Designing a minibinder against a bacterial transcriptional regulator

The target is a transcriptional regulator from the Terrabacteria group, or possibly one domain of it.

Target sequence: MRVHSCGGNAIHEEAVKAAREAMLPPDVFSIVSSFFKVLGDETRIRILWALDVRELCVCDLAGVLGMTKSAVSHQLGTLRRAKLVKSRREGKTVFYSLDDEHVKNMLKAGVEHVHE

The site is largely helical, with nonpolar side chains lying alongside arginines and lysines. We begin with a 93-residue minibinder that the model cannot place on the target with confidence.

Starting sequence: SLSRAERLRRLSRIARNLSILFLAAPEESGEEEDEEEAELGRAAERALDRLVDAIDAAEQSGEPTEAEVRRVARAAREAIRRVRRYLARKRHQ

A model of the two together, with the target as the first chain:
Amino acid sequence: MRVHSCGGNAIHEEAVKAAREAMLPPDVFSIVSSFFKVLGDETRIRILWALDVRELCVCDLAGVLGMTKSAVSHQLGTLRRAKLVKSRREGKTVFYSLDDEHVKNMLKAGVEHVHE
Amino acid sequence: SLSRAERLRRLSRIARNLSILFLAAPEESGEEEDEEEAELGRAAERALDRLVDAIDAAEQSGEPTEAEVRRVARAAREAIRRVRRYLARKRHQ
Repeated sequence: MRVHSCGGNAIHEEAVKAAREAMLPPDVFSIVSSFFKVLGDETRIRILWALDVRELCVCDLAGVLGMTKSAVSHQLGTLRRAKLVKSRREGKTVFYSLDDEHVKNMLKAGVEHVHE
Repeated sequence: SLSRAERLRRLSRIARNLSILFLAAPEESGEEEDEEEAELGRAAERALDRLVDAIDAAEQSGEPTEAEVRRVARAAREAIRRVRRYLARKRHQ
């Protein structure tokens, strides 16, 4: 990235060195970028938000979101594989919840940002 | 020299990152005419499902057996192969 108005050969070498030394490996940046793309889906955000309120089964999620059970079940499978949600079985019912606090915190921050 | 539990934790991290990469790939109706890509995507999805199921089974016992860890490792190699093929096809679009 070029520094605007720096005259071409008067870059701020100390700042550039500090930033360069703090860069992550390219594969880490790629995975983080992909992670945000996964979260950038309205249906996924709605599912994750509902699960942040409380643990829910597929039928209850479908009712909350106005979606078919099949569509919700497919999305939950997708989210489980990405470790965004986890499940537990109670009798014959499977309940879903957010996998950890990182997911919750990211959703919260996104909502706060758009309301500021 | 890694314990079975540590090997399982590493495989679980691989599965998560692989799933994220798969999910981040575009799902556009504008690509509906690429039937080979769609089949590669389904194959990758099935491989990921098998991998996650194997991990869940290994974690259910609290201490995984060597056989369980090896099953997860085999599923991981297959999932890597399938997801890489799928993503490579998409890059040629």

All structures and binding outcomes here are computed predictions, not measurements. Each mutant is made from, and compared with, the best design so far, which we call the parent. Residues belong to the binder unless marked as the target's.

1. What Asn17Lys does is reduce predicted binding. The change puts a longer, positively charged side chain in helix 1. Neither design has a reliable pose, so contacts cannot explain the result, and Asn17 stays.

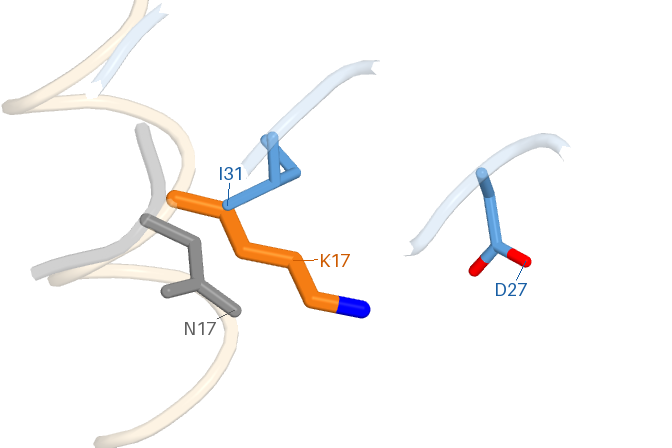
Asn17Lys near target Asp27 and Ile31, with the old side chain gray, the new one orange and target residues blue. Here and below, any dashes link polar atoms that lie close in one sampled model; the text goes by what most predictions agree on, which may be fewer bonds.

2. Given Ile20Phe/Leu23Ile, the model expects improved binding. A defined pose now emerges for helix 1: Phe20 rests against target Ser34, Phe35, Ala82 and Leu84, and Ile23 against target Val38 and Thr78. Burying this largely nonpolar patch plausibly helps, though the comparison cannot divide the credit. Both changes enter the parent.

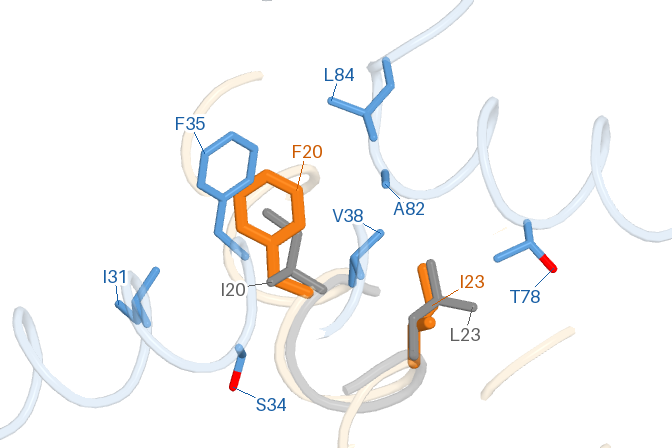
Ile20Phe/Leu23Ile with target Ser34, Phe35, Val38, Thr78, Ala82 and Leu84.

3. In silico, the affinity of Ser19Asn/Phe20Tyr declines relative to the parent. Ser19 had touched target Arg81 and Ala82 and hydrogen-bonded to that arginine's backbone, while Phe20 covered the nonpolar patch. The mutant no longer docks convincingly. Asparagine may crowd the backbone, or the tyrosine hydroxyl may be costly to bury. Neither is kept.

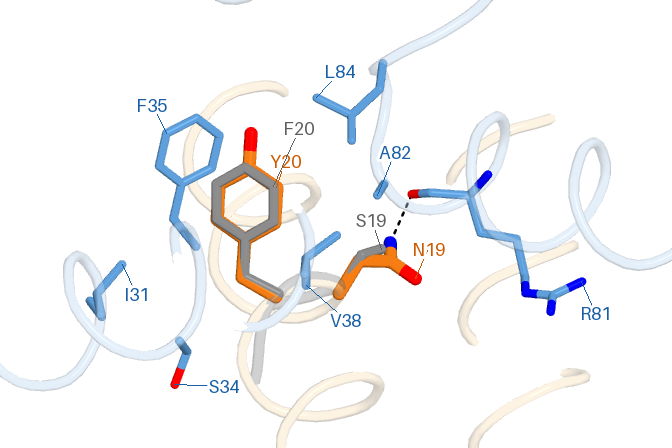
Ser19Asn/Phe20Tyr with target Ser34, Phe35, Arg81, Ala82 and Leu84.

4. Once Leu48Trp/Asp53Ala is introduced, the predicted interaction weakens. In the parent's helix 2, Leu48 grazes target Arg81 and Asp53 forms a salt bridge with target Arg80, whereas the mutant's placement is uncertain. Either the bulky indole or the lost charge pair could be responsible. The parent stands.

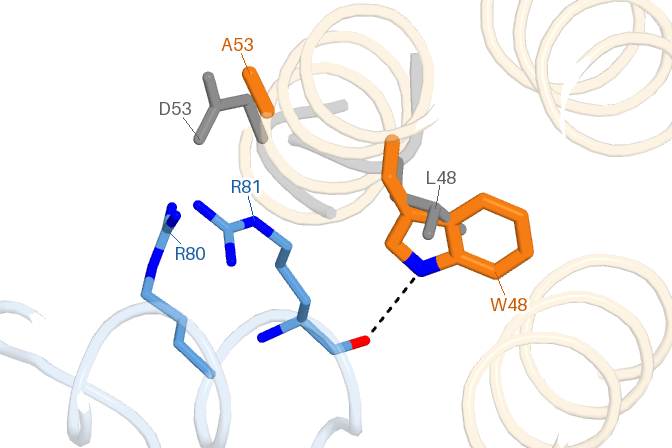
Leu48Trp/Asp53Ala with target Arg80 and Arg81.

5. What is modeled here is Ala15Thr, and it appears to enhance binding. Threonine adds a hydroxyl and a methyl group to helix 1, yet like alanine it only brushes target Arg81. The contacts leave the gain unexplained, and Thr15 is carried forward.

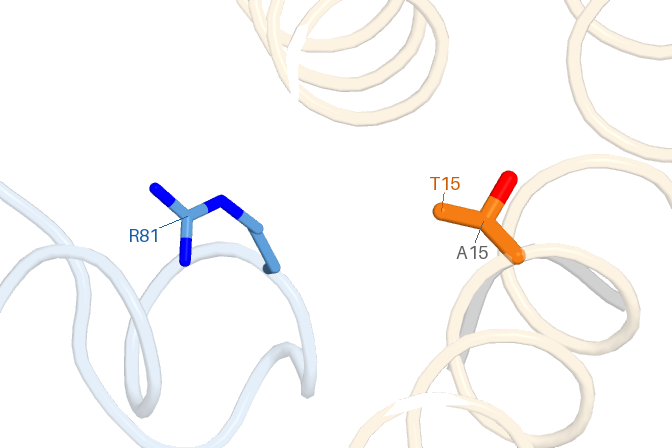
Ala15Thr with target Arg81.

6. The effect of Pro26Lys is to boost predicted binding. Neither residue keeps a steady contact with the target. Proline lacks the backbone amide hydrogen that helices use for hydrogen bonding, so replacing it may steady this part of helix 1. Lys26 joins the parent.

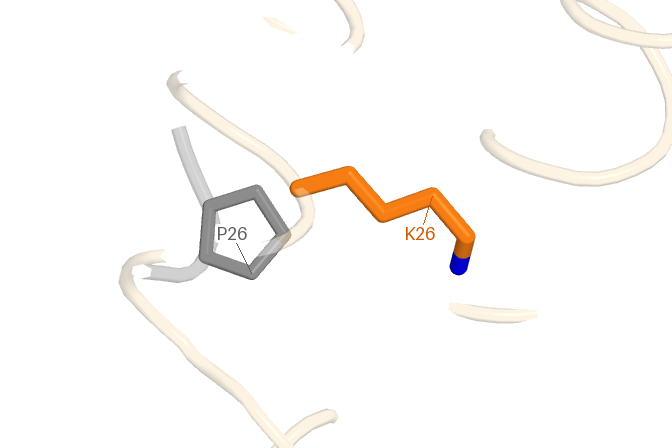
Pro26Lys, with no target residue close enough to draw.

7. Given Ile23Thr, the model expects diminished binding. Isoleucine reaches target Val38 and Thr78, but the smaller, more polar threonine holds only the valine. A salt bridge appears between Glu45 and target Arg81, apparently without making up for the lost packing. Ile23 stays.

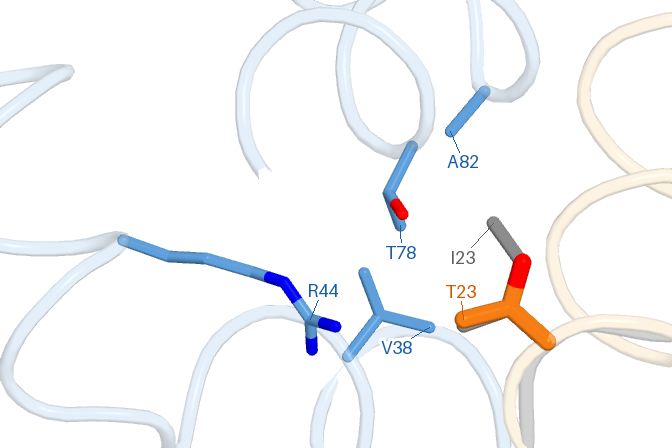
Ile23Thr with target Val38, Arg44, Thr78 and Ala82.

8. The computed affinity of Val52Ile falls below the parent's. Both side chains lie against target Arg80, Arg81 and Lys83. Elsewhere, Ile23 gains contact with target Ala82, while Leu48 loses its packing against target Arg81. The extra carbon may nudge helix 2 out of register, and valine is retained.

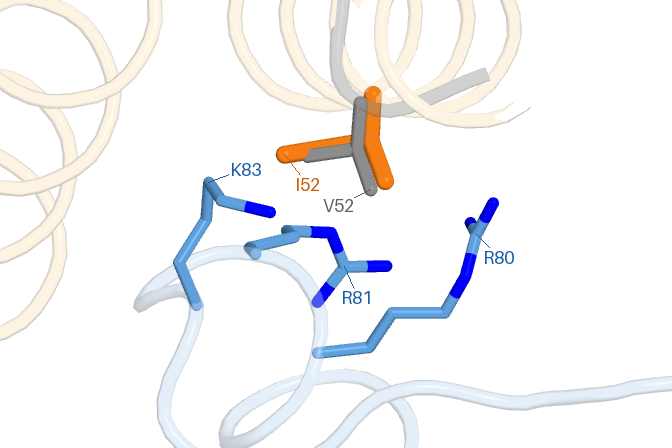
Val52Ile with target Arg80, Arg81 and Lys83.

9. Once Glu45Trp/Leu48Gln is introduced, the modeled interaction weakens sharply. Both original helix 2 residues lean on target Arg81, and the mutant has no dependable pose. An acid suits arginine's charged tip and leucine suits its hydrocarbon stem, so losing both may be costly, as may fitting in tryptophan. The parent is unchanged.

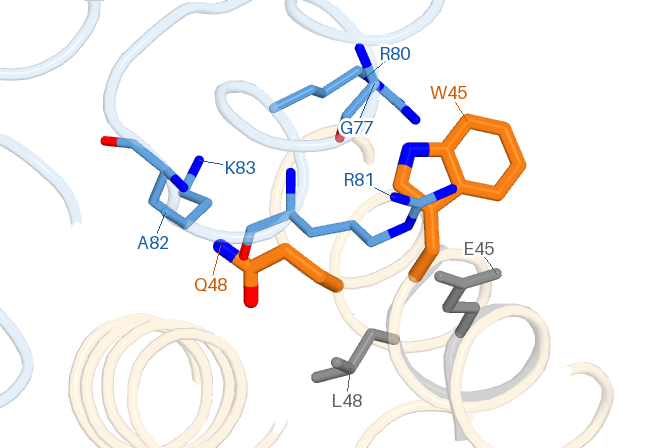
Glu45Trp/Leu48Gln laid onto the parent's pose, with target Gly77, Arg80, Arg81, Ala82 and Lys83.

10. Modeled next is Ile23Leu/Glu27Gly, which appears to impair binding severely. Leu23 still meets target Val38 and Thr78, but Gly27 gives up the salt bridge from Glu27 to target Arg44. That loss, along with glycine's flexibility in a helix, is a plausible cause, although leucine's different shape cannot be ruled out. Both changes are dropped.

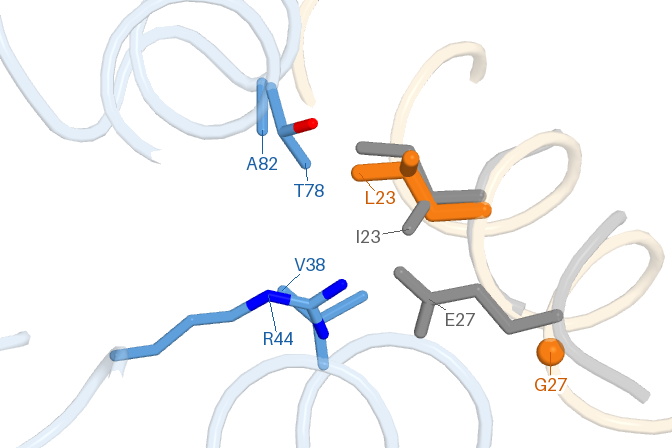
Ile23Leu/Glu27Gly with target Val38, Arg44, Thr78 and Ala82.

11. What Phe20Ile does, basically, is leave predicted binding as it was. Isoleucine keeps target Ser34 and Phe35 but no longer reaches target Ala82 and Leu84. Meanwhile Ser19 settles against target Arg81, and Ala24 leaves target Lys37. The aromatic ring thus seems dispensable in this background, but with no gain the parent keeps Phe20.

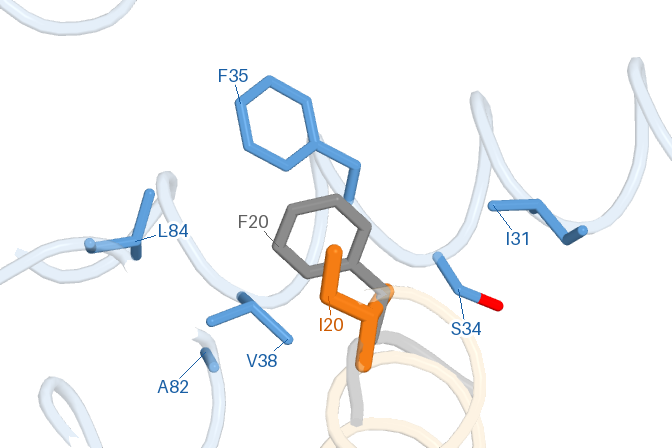
Phe20Ile with target Ser34, Phe35, Ala82 and Leu84.

12. In silico, the affinity of Ile55Met is about on par with the parent's. Either side chain makes only glancing contact from helix 2 to target Lys83, which may be why exchanging one nonpolar residue for another matters little. Ile55 remains.

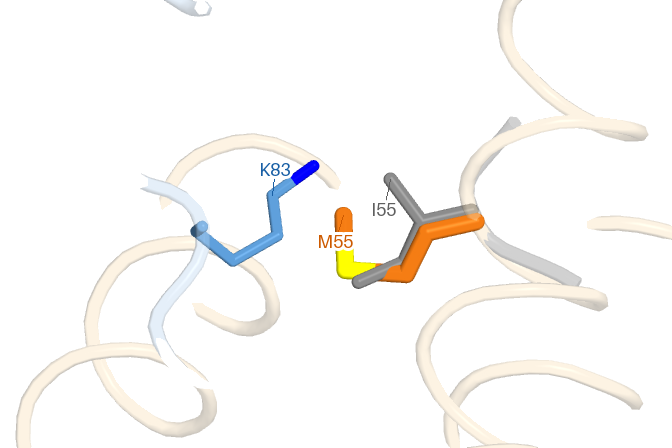
Ile55Met with target Lys83.

13. Once Ser19Gly/Glu27Asp is introduced, the predicted interaction strengthens. Gly19 forfeits serine's hydrogen bond and only skims target Arg81 and Ala82. The shorter Asp27 preserves the salt bridge to target Arg44, and Glu45 gains one to target Arg81. Smaller side chains may let helix 1 seat more comfortably, but neither change is tested alone. This mutant becomes the parent.

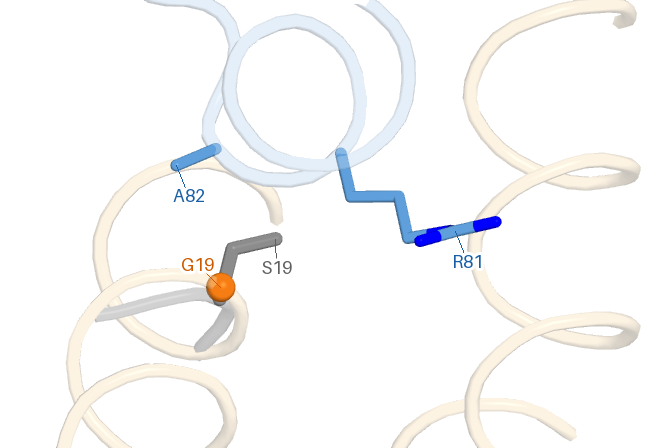
Ser19Gly with target Arg81 and Ala82.

14. Given Ile23Ser, the model expects greatly diminished binding. Serine hardly reaches target Val38 and Thr78, where isoleucine sits snugly. Together with the threonine result, this suggests that position 23 needs nonpolar bulk. Ile23 is kept.

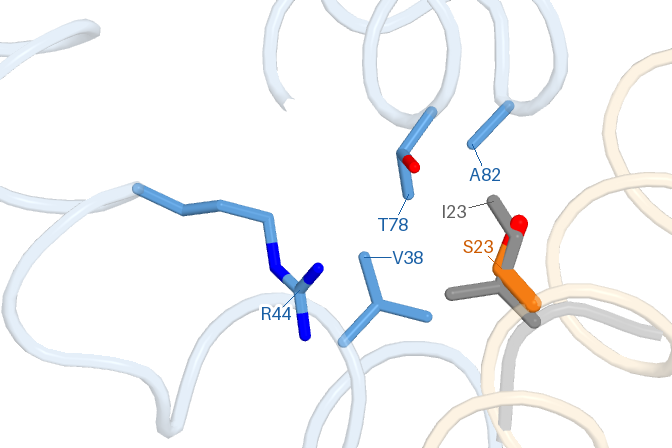
Ile23Ser with target Val38, Arg44, Thr78 and Ala82.

15. What is modeled in this case is Ala38Lys, and it appears to leave binding essentially unaffected. This helix 2 position has no lasting target contact with either residue, so the added charge presumably goes unnoticed. The parent keeps alanine.

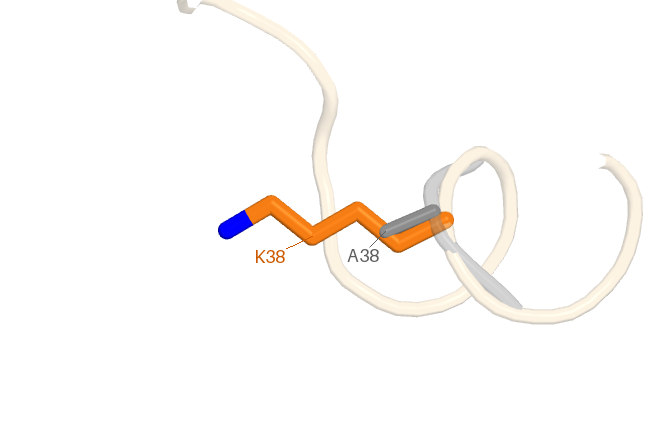
Ala38Lys, with no target residue near enough to show.

16. Ser12Thr/Glu39Arg basically leaves predicted binding where it was. Position 12 in helix 1 just grazes target Lys83 before and after, and position 39 in helix 2 stays off the interface. Asp56 gains a salt bridge to target Lys83, a reminder that a new contact need not bring a net gain. Neither change is adopted.

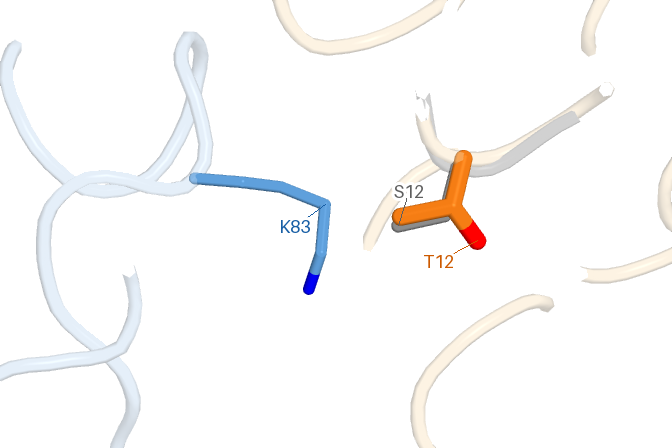
Ser12Thr with target Lys83.

17. The computed affinity of Arg70Gln/Arg82Ala roughly matches the parent's. Both positions lie in helix 3 and make no persistent target contact in either design, which probably explains why removing their charges does so little. The parent stands.

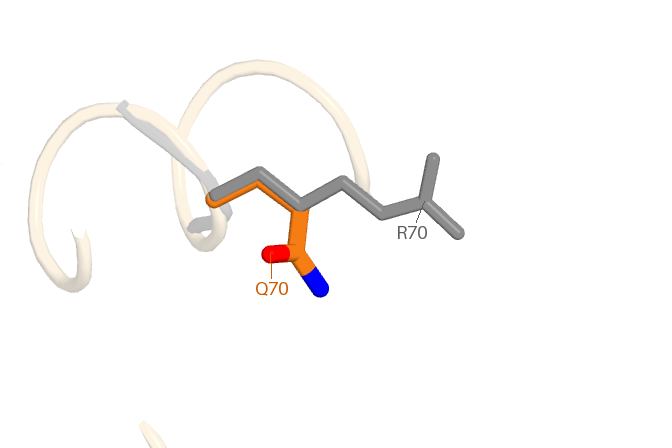
Arg70Gln, with no target residue within drawing range.

The best design overall is mutant 13, which differs from the start by Ala15Thr/Ser19Gly/Ile20Phe/Leu23Ile/Pro26Lys/Glu27Asp. It is predicted to bind far better than the starting design, and its interface is modeled with confidence.

Final sequence: SLSRAERLRRLSRITRNLGFLFIAAKDESGEEEDEEEAELGRAAERALDRLVDAIDAAEQSGEPTEAEVRRVARAAREAIRRVRRYLARKRHQ

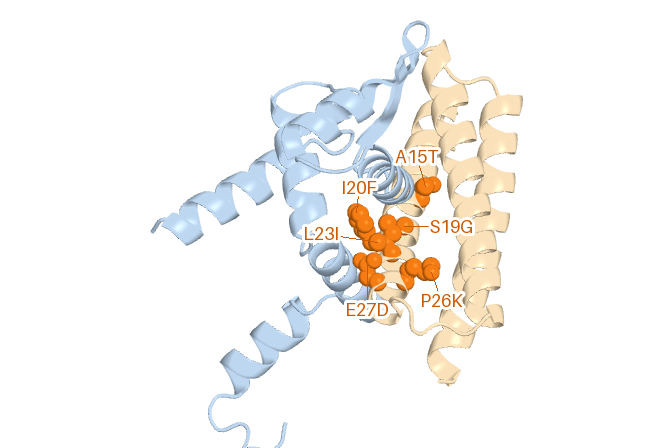
The whole final complex, with the target pale blue, the binder pale orange and side chains that differ from the start as orange spheres.

What does this target want from a binder? The predictions favor a nonpolar face on helix 1. Position 20 accepts phenylalanine or isoleucine against target Ser34 and Phe35, and position 23 favors isoleucine against target Val38 and Thr78. Asn17 and Leu21 extend this face to target Ile31, and Ala24 to target Ser34 and Lys37.

Around that patch, the predictions favor acids facing the target's basic residues. Asp27 pairs with target Arg44 and Glu28 with target Lys37. From helix 2, Glu45 and Asp49 pair with target Arg81, and Asp53 and Asp56 with target Arg80. Leu48 and Val52 add nonpolar packing in this arginine-rich stretch, while Thr15, Arg16 and Ile55 lie against target Lys83. Lysine is preferred to proline at 26, and Gly19 is favored in combination with Asp27.

The predictions argue against small polar residues at 23, lysine at 17 and isoleucine at 52. Mutants that remove an interface acid at 27, 45 or 53 also fare worse, though each carries a second change, and the pairing of Asn19 with Tyr20 is likewise disfavored. The charge changes tried away from the interface, at 38, 39, 70 and 82, offer no predicted benefit.